Scientist: The target is a bacterial acetaldehyde dehydrogenase: MSKRKVAIIGSGNIGTDLMIKILRHGQHLEMAVMVGIDPQSDGLARARRMGVATTHEGVIGLMNMPEFADIDIVFDATSAGAHVKTMPLYAKRNRIFA

The starting antibody Fv, numbered sequentially along its heavy (H:) and light (L:) chains, is: VH: QVQLVQSGAEVKKPGSSVKVSCKASGYTLNRKATNWVRQAPGQGLEWMGEISLYYGYIYYNEKFKAKATITADKSTSTAYMELSSLRSEDTAVYYCARTASPIIEGMAYWGQGTTVTVSS VL: DIQMTQSPSSLSASVGDRVTITCRASQDIGDDLNWYQQKPGKAPKLLIYYADNLFSGVPSRFSGSGSGTDFTFTISSLQPEDIATYFCQQVVGAVLTFGGGTKVEIK

Here is the predicted structure of the unmutated complex.
Amino acid sequence: MSKRKVAIIGSGNIGTDLMIKILRHGQHLEMAVMVGIDPQSDGLARARRMGVATTHEGVIGLMNMPEFADIDIVFDATSAGAHVKTMPLYAKRNRIFA
Amino acid sequence: QVQLVQSGAEVKKPGSSVKVSCKASGYTLNRKATNWVRQAPGQGLEWMGEISLYYGYIYYNEKFKAKATITADKSTSTAYMELSSLRSEDTAVYYCARTASPIIEGMAYWGQGTTVTVSS
Amino acid sequence: DIQMTQSPSSLSASVGDRVTITCRASQDIGDDLNWYQQKPGKAPKLLIYYADNLFSGVPSRFSGSGSGTDFTFTISSLQPEDIATYFCQQVVGAVLTFGGGTKVEIK
Repeated sequence: MSKRKVAIIGSGNIGTDLMIKILRHGQHLEMAVMVGIDPQSDGLARARRMGVATTHEGVIGLMNMPEFADIDIVFDATSAGAHVKTMPLYAKRNRIFA
Repeated sequence: QVQLVQSGAEVKKPGSSVKVSCKASGYTLNRKATNWVRQAPGQGLEWMGEISLYYGYIYYNEKFKAKATITADKSTSTAYMELSSLRSEDTAVYYCARTASPIIEGMAYWGQGTTVTVSS
Repeated sequence: DIQMTQSPSSLSASVGDRVTITCRASQDIGDDLNWYQQKPGKAPKLLIYYADNLFSGVPSRFSGSGSGTDFTFTISSLQPEDIATYFCQQVVGAVLTFGGGTKVEIK
């Protein structure tokens, strides 16, 4: 069974904790991209150190990355949501928010 | 087996520059960053910055941004750090280091260190 | 930056003694802390990652514990080859930081 490729929107504590869980314990998930808006964020820095592709240009940056075509699931870990939401909520086109 | 091999010791005069190399072997393409760490005589460890050979990203500890320039050559799996306008307080051992895997964030692979001595 | 305060700065102990070193983070870092050993003239060597995980090939007399801001590194029975300086390091911040180190000597 191949792992589903994941992007996480939001490089704050919630997004970073989710990324770490996927990297450490993900049986069916693998990280593709960590997405943020602050190039100096701790979460983006940590993602880069762990070998995860990153963008600080938000969802627009994600859409412009070659990794975007292979993403199956997008988690929304922004301050707009208190909890990370899973796909298929991004299912419609290009795996971006519903 | 991963090995990080650094360039040899350097003795430099104040105001000059030095370029330290760190060549990785035993791995093919690696997405994790190469870190630079310094240790002044009798002192602790300071992280200076990182470069991702795979992605080409470079990040600095702001403390060292005016002193150090980090570059890499992907074709030879070699990272470089150039120290400019050397002063006596730049005397230190400079290490390169990498983590073992995505799930082990500890620096498991270290170069042997490059001693840079700046004397007037 | 996240500051790591390590204590003691040095200690002396006899072979067979239990040695304890502490590390305190200036903010909550979860379990995202490493421990290193450095012998004179040598590069650091990773011993413990994520606070309490023993790295491959490291003897079982080494252990770590703690979470949040307070962390402990223990050598259950000090051996002559354990003479070294030990460092903690956090992996949460954009700037990686190390503790000041603890020099361990044999009496």

Colleague: The structures and outcomes all come from prediction, with no binding measured.

Scientist: What does H:Y57F/L:D32N do?

Colleague: The modelled interface is about as good as before. H:F57 still rests against the target's R48 but lacks the hydroxyl that bonded to its T54 backbone. L:N32 trades salt bridges to target arginines R24 and R46 for hydrogen bonds. Neither replacement is kept.

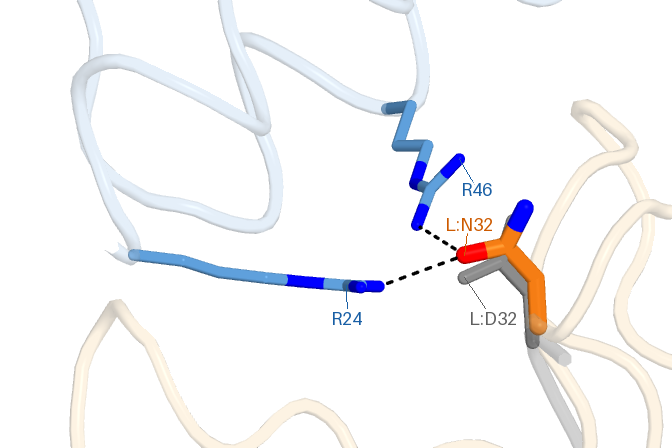
L:D32N beside R24 and R46, with the old side chain gray, the new one orange and target residues blue. Here and below, any dashes link polar atoms that lie close in one sampled model; the text follows the consensus of the predictions, so the two can differ.

Scientist: And L:D32N/L:G93S?

Colleague: That is a better predicted binder and becomes the best design so far. L:N32 again hydrogen-bonds to both arginines. Position L:93 loses its backbone bond to the target's R49, while H:E50 gains a salt bridge there. The replacements share the credit.

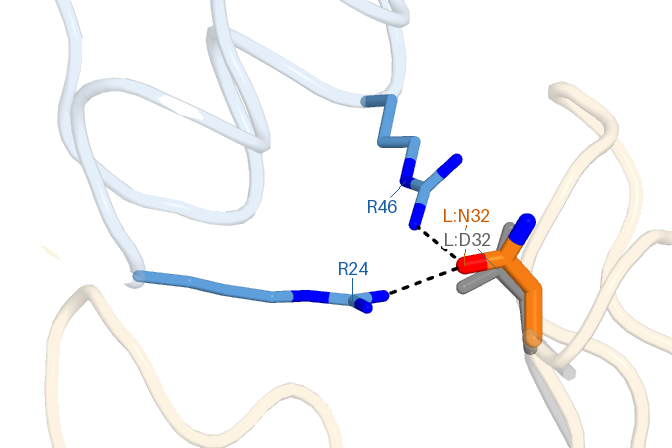
L:D32N with target residues R24 and R46.

Scientist: What about L:V91A/L:A94D/L:L96T?

Colleague: The modelled interface deteriorates sharply, with no reliable placement. These CDR-L3 positions held R46, R49 and D42 through backbone bonds and leucine packing. Smaller side chains may undermine the loop, and the aspartate may repel the target's D42.

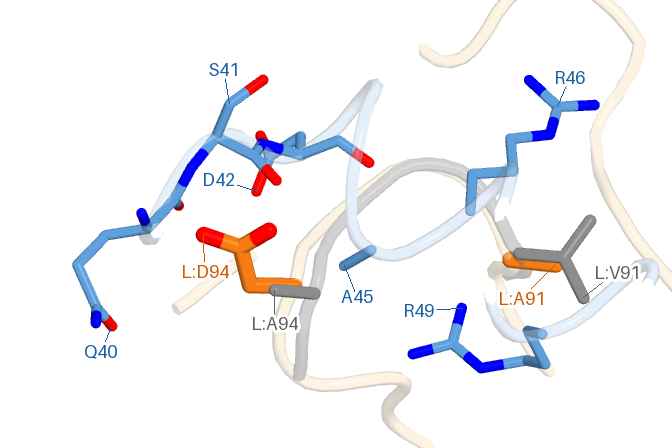
L:A94D and L:V91A near target D42, R46 and R49, overlaid on the earlier pose.

Scientist: How does H:I103A fare?

Colleague: The modelled interface improves, so alanine stays. The isoleucine in CDR-H3 lay against the target's L23, which alanine only grazes. L:N32 loses its bond to R24, but H:A33 gains a backbone-to-backbone bond with R49, and H:T99 meets M50. Less bulk may let the heavy chain settle closer.

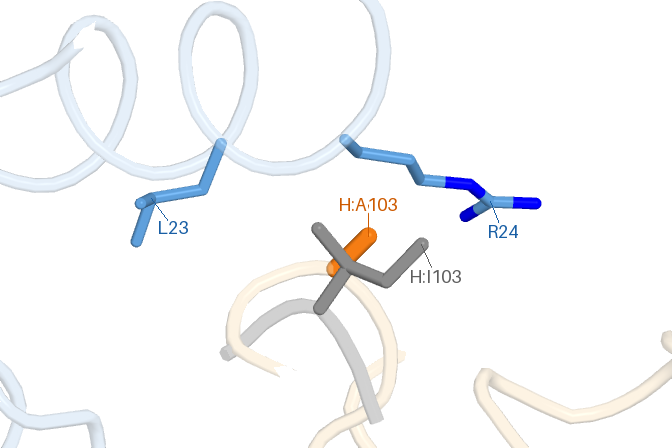
H:I103A beside target L23 and R24.

Scientist: Take H:A33S/H:E105M/L:Y50P/L:V91Y.

Colleague: It is a much poorer predicted binder. H:M105 reaches the target's I20 and L23 but gives up the R46 salt bridge. H:S33 loses the backbone bond to R49, and L:P50 hardly reaches R24, where tyrosine packed. New packing by L:Y91 on R49 and M50 apparently cannot compensate.

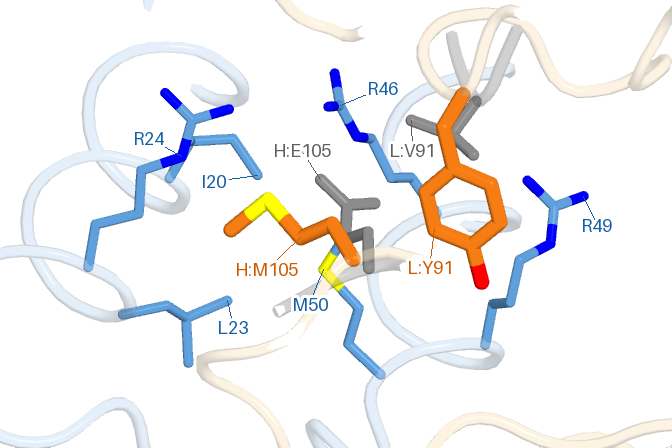
H:E105M and L:V91Y among target I20, L23, R24, R46, R49 and M50.

Scientist: What happens with H:T99N/L:V92N?

Colleague: The modelled interface deteriorates. H:N99 sits against M50 as threonine did, and L:N92 only brushes R46, much like valine. Neither amide finds a hydrogen bond on the target, but the contacts give no clear explanation.

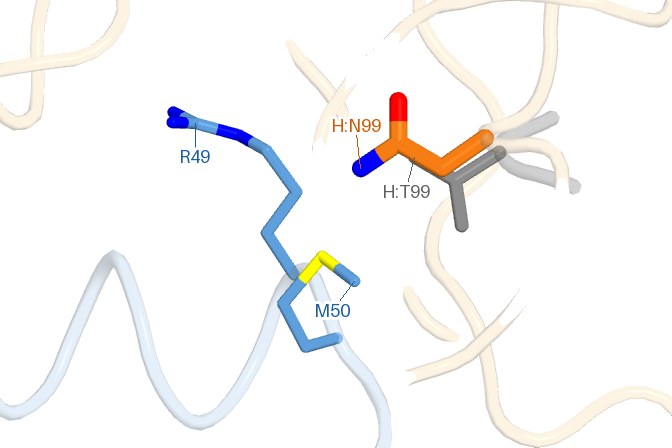
H:T99N near target R49 and M50.

Scientist: And H:R31H/H:Y57D/L:N32H/L:A94K?

Colleague: This is a far poorer predicted binder, without a dependable pose. The original residues touched G51, R48, T54, R46, D42 and R49 on the target. Losing the tyrosine ring against R48 could matter, but no single replacement can be blamed.

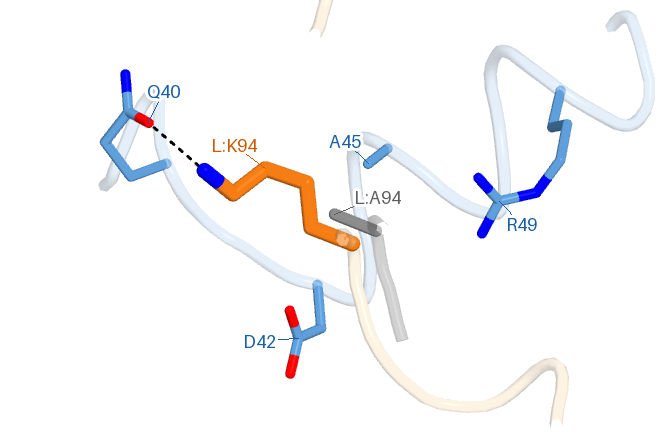
L:A94K near target Q40, D42, A45 and R49.

Scientist: What does H:K32F/H:T99N give?

Colleague: The modelled interface holds level, and the pair is not adopted. H:F32 lies against M50 and G51, which lysine scarcely reached, and H:N99 bonds to the R49 backbone. H:A33 shifts its backbone bond from R49 to R48, while H:Y55 loses G51. Gains and losses seem to cancel.

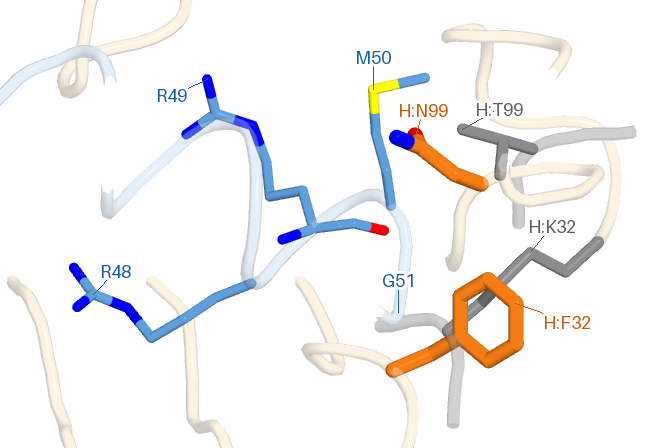
H:K32F and H:T99N beside target R48, R49, M50 and G51.

Scientist: How about H:R31I/H:E105R/L:N32P/L:Y50R?

Colleague: The modelled interface deteriorates badly, and the pose becomes uncertain. Arginines replace the binder's partners for R46 and R24, plausibly setting positive charge against positive. Proline also cannot supply the side-chain bond L:N32 made to R46.

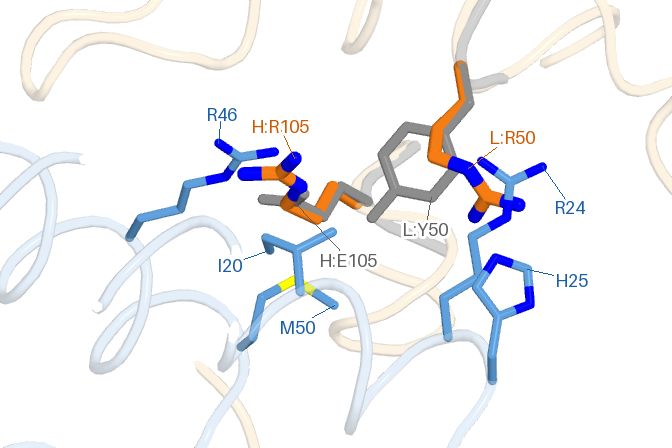
H:E105R and L:Y50R near target R24, R46 and M50, superimposed on the earlier pose.

Scientist: And L:Y50K/L:A94D?

Colleague: That makes a much poorer predicted binder, with no trustworthy placement. Lysine replaces the ring lying against R24, and aspartate goes where the binder's backbone bonded to D42 and R49. Like charges could repel at either site.

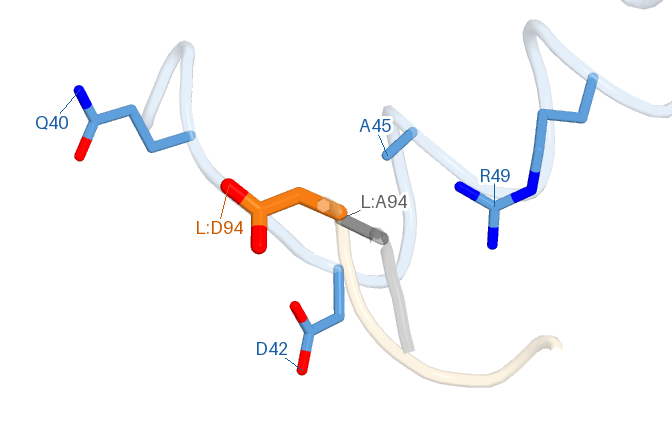
L:A94D near target Q40, D42, A45 and R49.

Scientist: What comes of H:K32F/H:S52E/H:T99N?

Colleague: The modelled interface improves greatly, making this the best design so far. H:F32 again covers M50 and G51, and H:N99 bonds to the R49 backbone. Serine at H:52 had no stable contact, whereas glutamate packs against R48, and H:R31 gains a salt bridge with the target's E67.

The other two replacements made no difference as a pair, so H:S52E tips the balance in this background. Its negative charge probably suits the arginine-rich helix, although it shows no salt bridge itself.

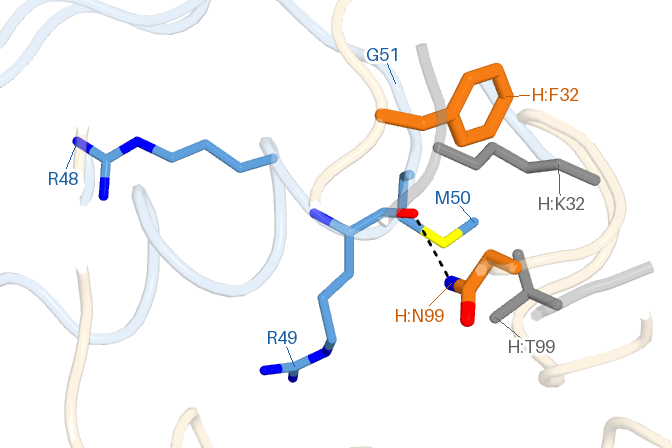
H:K32F and H:T99N with target R48, R49, M50 and G51.

Scientist: What about L:V92Y/L:L96E?

Colleague: It is a far poorer predicted binder. L:E96 adds a salt bridge to the packing leucine had with R49, and H:E105 also pairs with that arginine, but H:E50 loses its bridge. L:Y92, like valine, makes only glancing contact. Acids may be crowding around one arginine, though the tyrosine could contribute too.

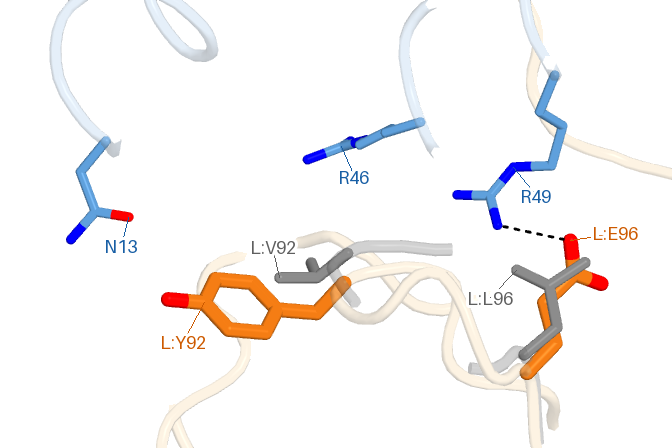
L:L96E and L:V92Y near target N13, R46 and R49.

Scientist: And H:N30S alone?

Colleague: The modelled interface deteriorates steeply. Neither side chain has a lasting target contact, yet neighbouring H:R31 loses G51, A53 and its E67 salt bridge. The asparagine may hold CDR-H1 in shape.

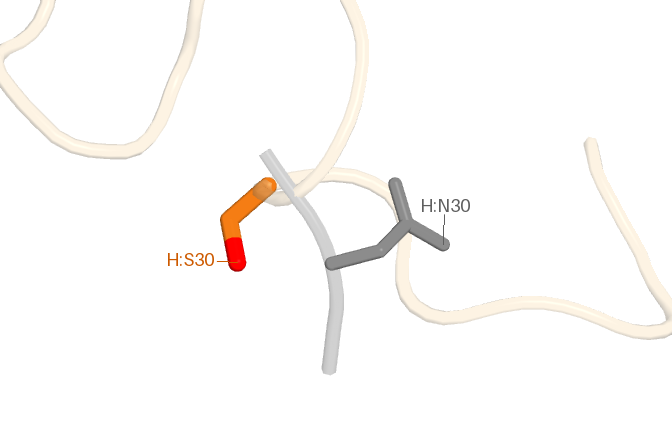
H:N30S, with the old binder overlaid on the new pose and no target residue near enough to draw.

Scientist: How does H:Y59L/H:A103I/H:E105Y turn out?

Colleague: As a much poorer predicted binder, whose placement is unresolved. The variant removes the tyrosine that bonded to D42 and packed against Q40 and A45, restores bulk near L23, and drops the acid paired with R46. Any of these could be costly.

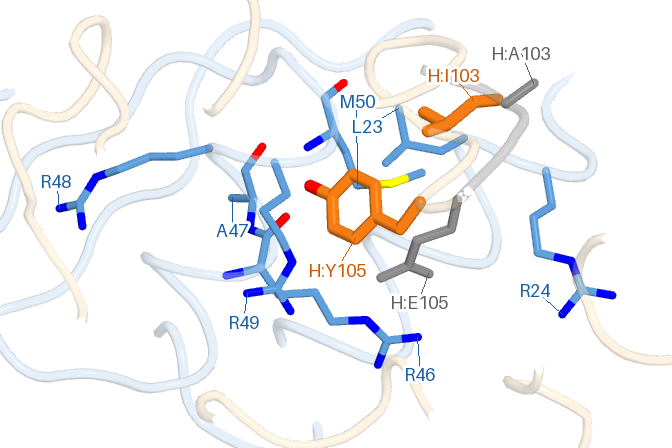
H:E105Y and H:A103I near target L23, R24, R46 and M50, set onto the earlier pose.

Scientist: What does H:L53M/H:I58T/L:G30K/L:V92N do?

Colleague: The modelled interface improves, and all four carry forward. Glycine at L:30 had no regular contact, but lysine forms a salt bridge with the target's D17. L:N92 bonds to R46 through its backbone, where valine only brushed it. H:M53 stays off the target, and H:T58 just grazes R48. The light-chain bonds are a plausible cause, but no replacement is isolated.

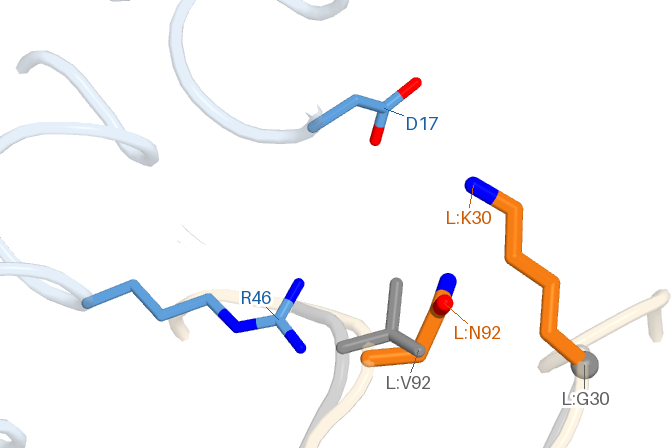
L:V92N and L:G30K with target D17 and R46.

Scientist: And H:F32L/L:N32D/L:S93G?

Colleague: This is a far poorer predicted binder, even though L:D32 restores salt bridges to R24 and R46. H:L32 keeps M50 but loses G51, L:G93 loses the backbone bond serine now makes to R49, and H:A33 slips from R48 back to R49. The smaller side chains may loosen both loops.

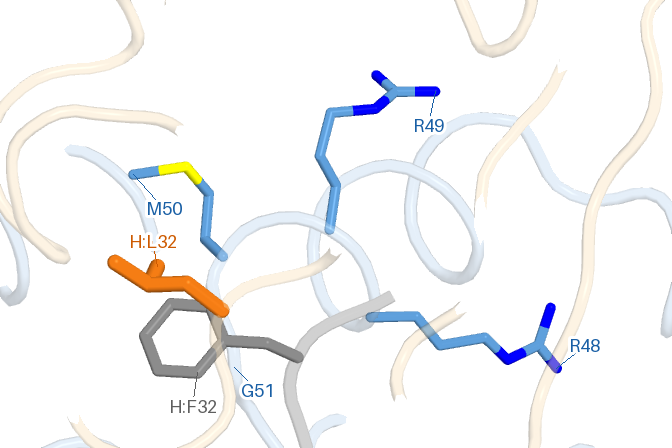
H:F32L beside target R48, R49, M50 and G51.

Scientist: What about H:N99L?

Colleague: The modelled interface deteriorates. Leucine packs against R49 and M50 but cannot make asparagine's hydrogen bond to the R49 backbone, and H:A33 loses its packing against R48. In this setting, the polar bond seems worth more than added hydrophobic contact.

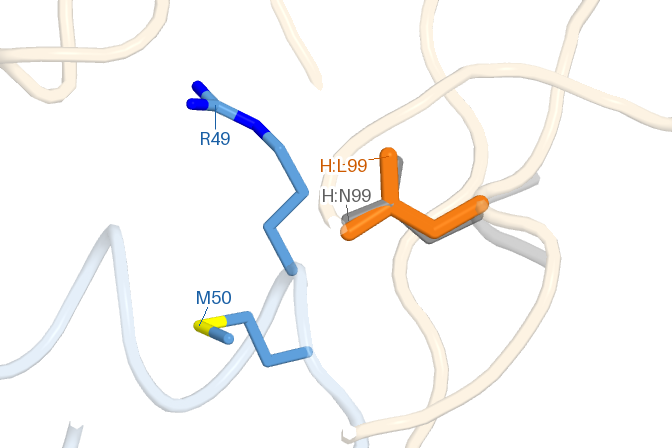
H:N99L beside target R49 and M50.

Scientist: Which design is best overall?

Colleague: The one carrying H:K32F/H:S52E/H:L53M/H:I58T/H:T99N/H:I103A and L:G30K/L:D32N/L:V92N/L:G93S. It is a far better predicted binder than the start, with a confidently modelled interface: VH: QVQLVQSGAEVKKPGSSVKVSCKASGYTLNRFATNWVRQAPGQGLEWMGEIEMYYGYTYYNEKFKAKATITADKSTSTAYMELSSLRSEDTAVYYCARNASPAIEGMAYWGQGTTVTVSS VL: DIQMTQSPSSLSASVGDRVTITCRASQDIKDNLNWYQQKPGKAPKLLIYYADNLFSGVPSRFSGSGSGTDFTFTISSLQPEDIATYFCQQVNSAVLTFGGGTKVEIK

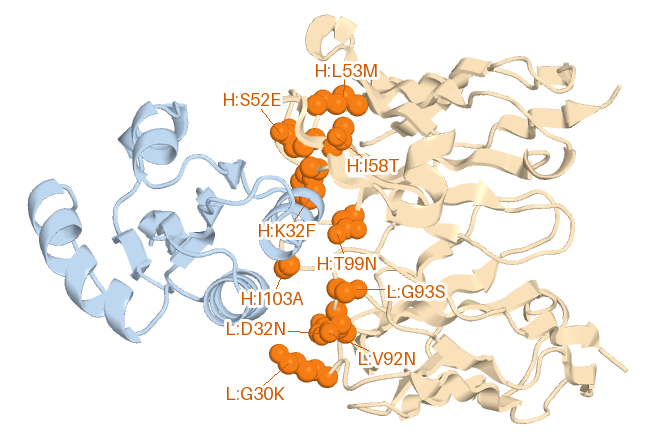
The final complex, with the target pale blue, the binder pale orange and changed side chains as orange spheres.

Scientist: So what does this target want from a binder?

Colleague: The predictions favor surrounding its helical arginines R46, R48 and R49 with well-placed acids, hydrogen bonds and packing. H:E105 pairs with R46, H:E50 with R49 and L:D31 with R24 on another helix, while H:E52 lies against R48. Asparagines at H:99 and L:32 add neutral hydrogen bonds, and the backbones of H:A33 and L:91 to L:94 add more.

Aromatic rings suit H:32 over M50 and G51, H:57 against R48, H:59 beside A45 and L:50 against R24. Positive side chains fit where they meet target acids, H:R31 at E67 and L:K30 at D17.

The predictions also favor a small residue at H:103 and keeping H:N30, and they disfavor leucine at H:99. Variants with several replacements suggest, less certainly, avoiding positive charge facing the arginines and any charge at L:94 or L:96. Extra salt bridges did not ensure a better modelled interface.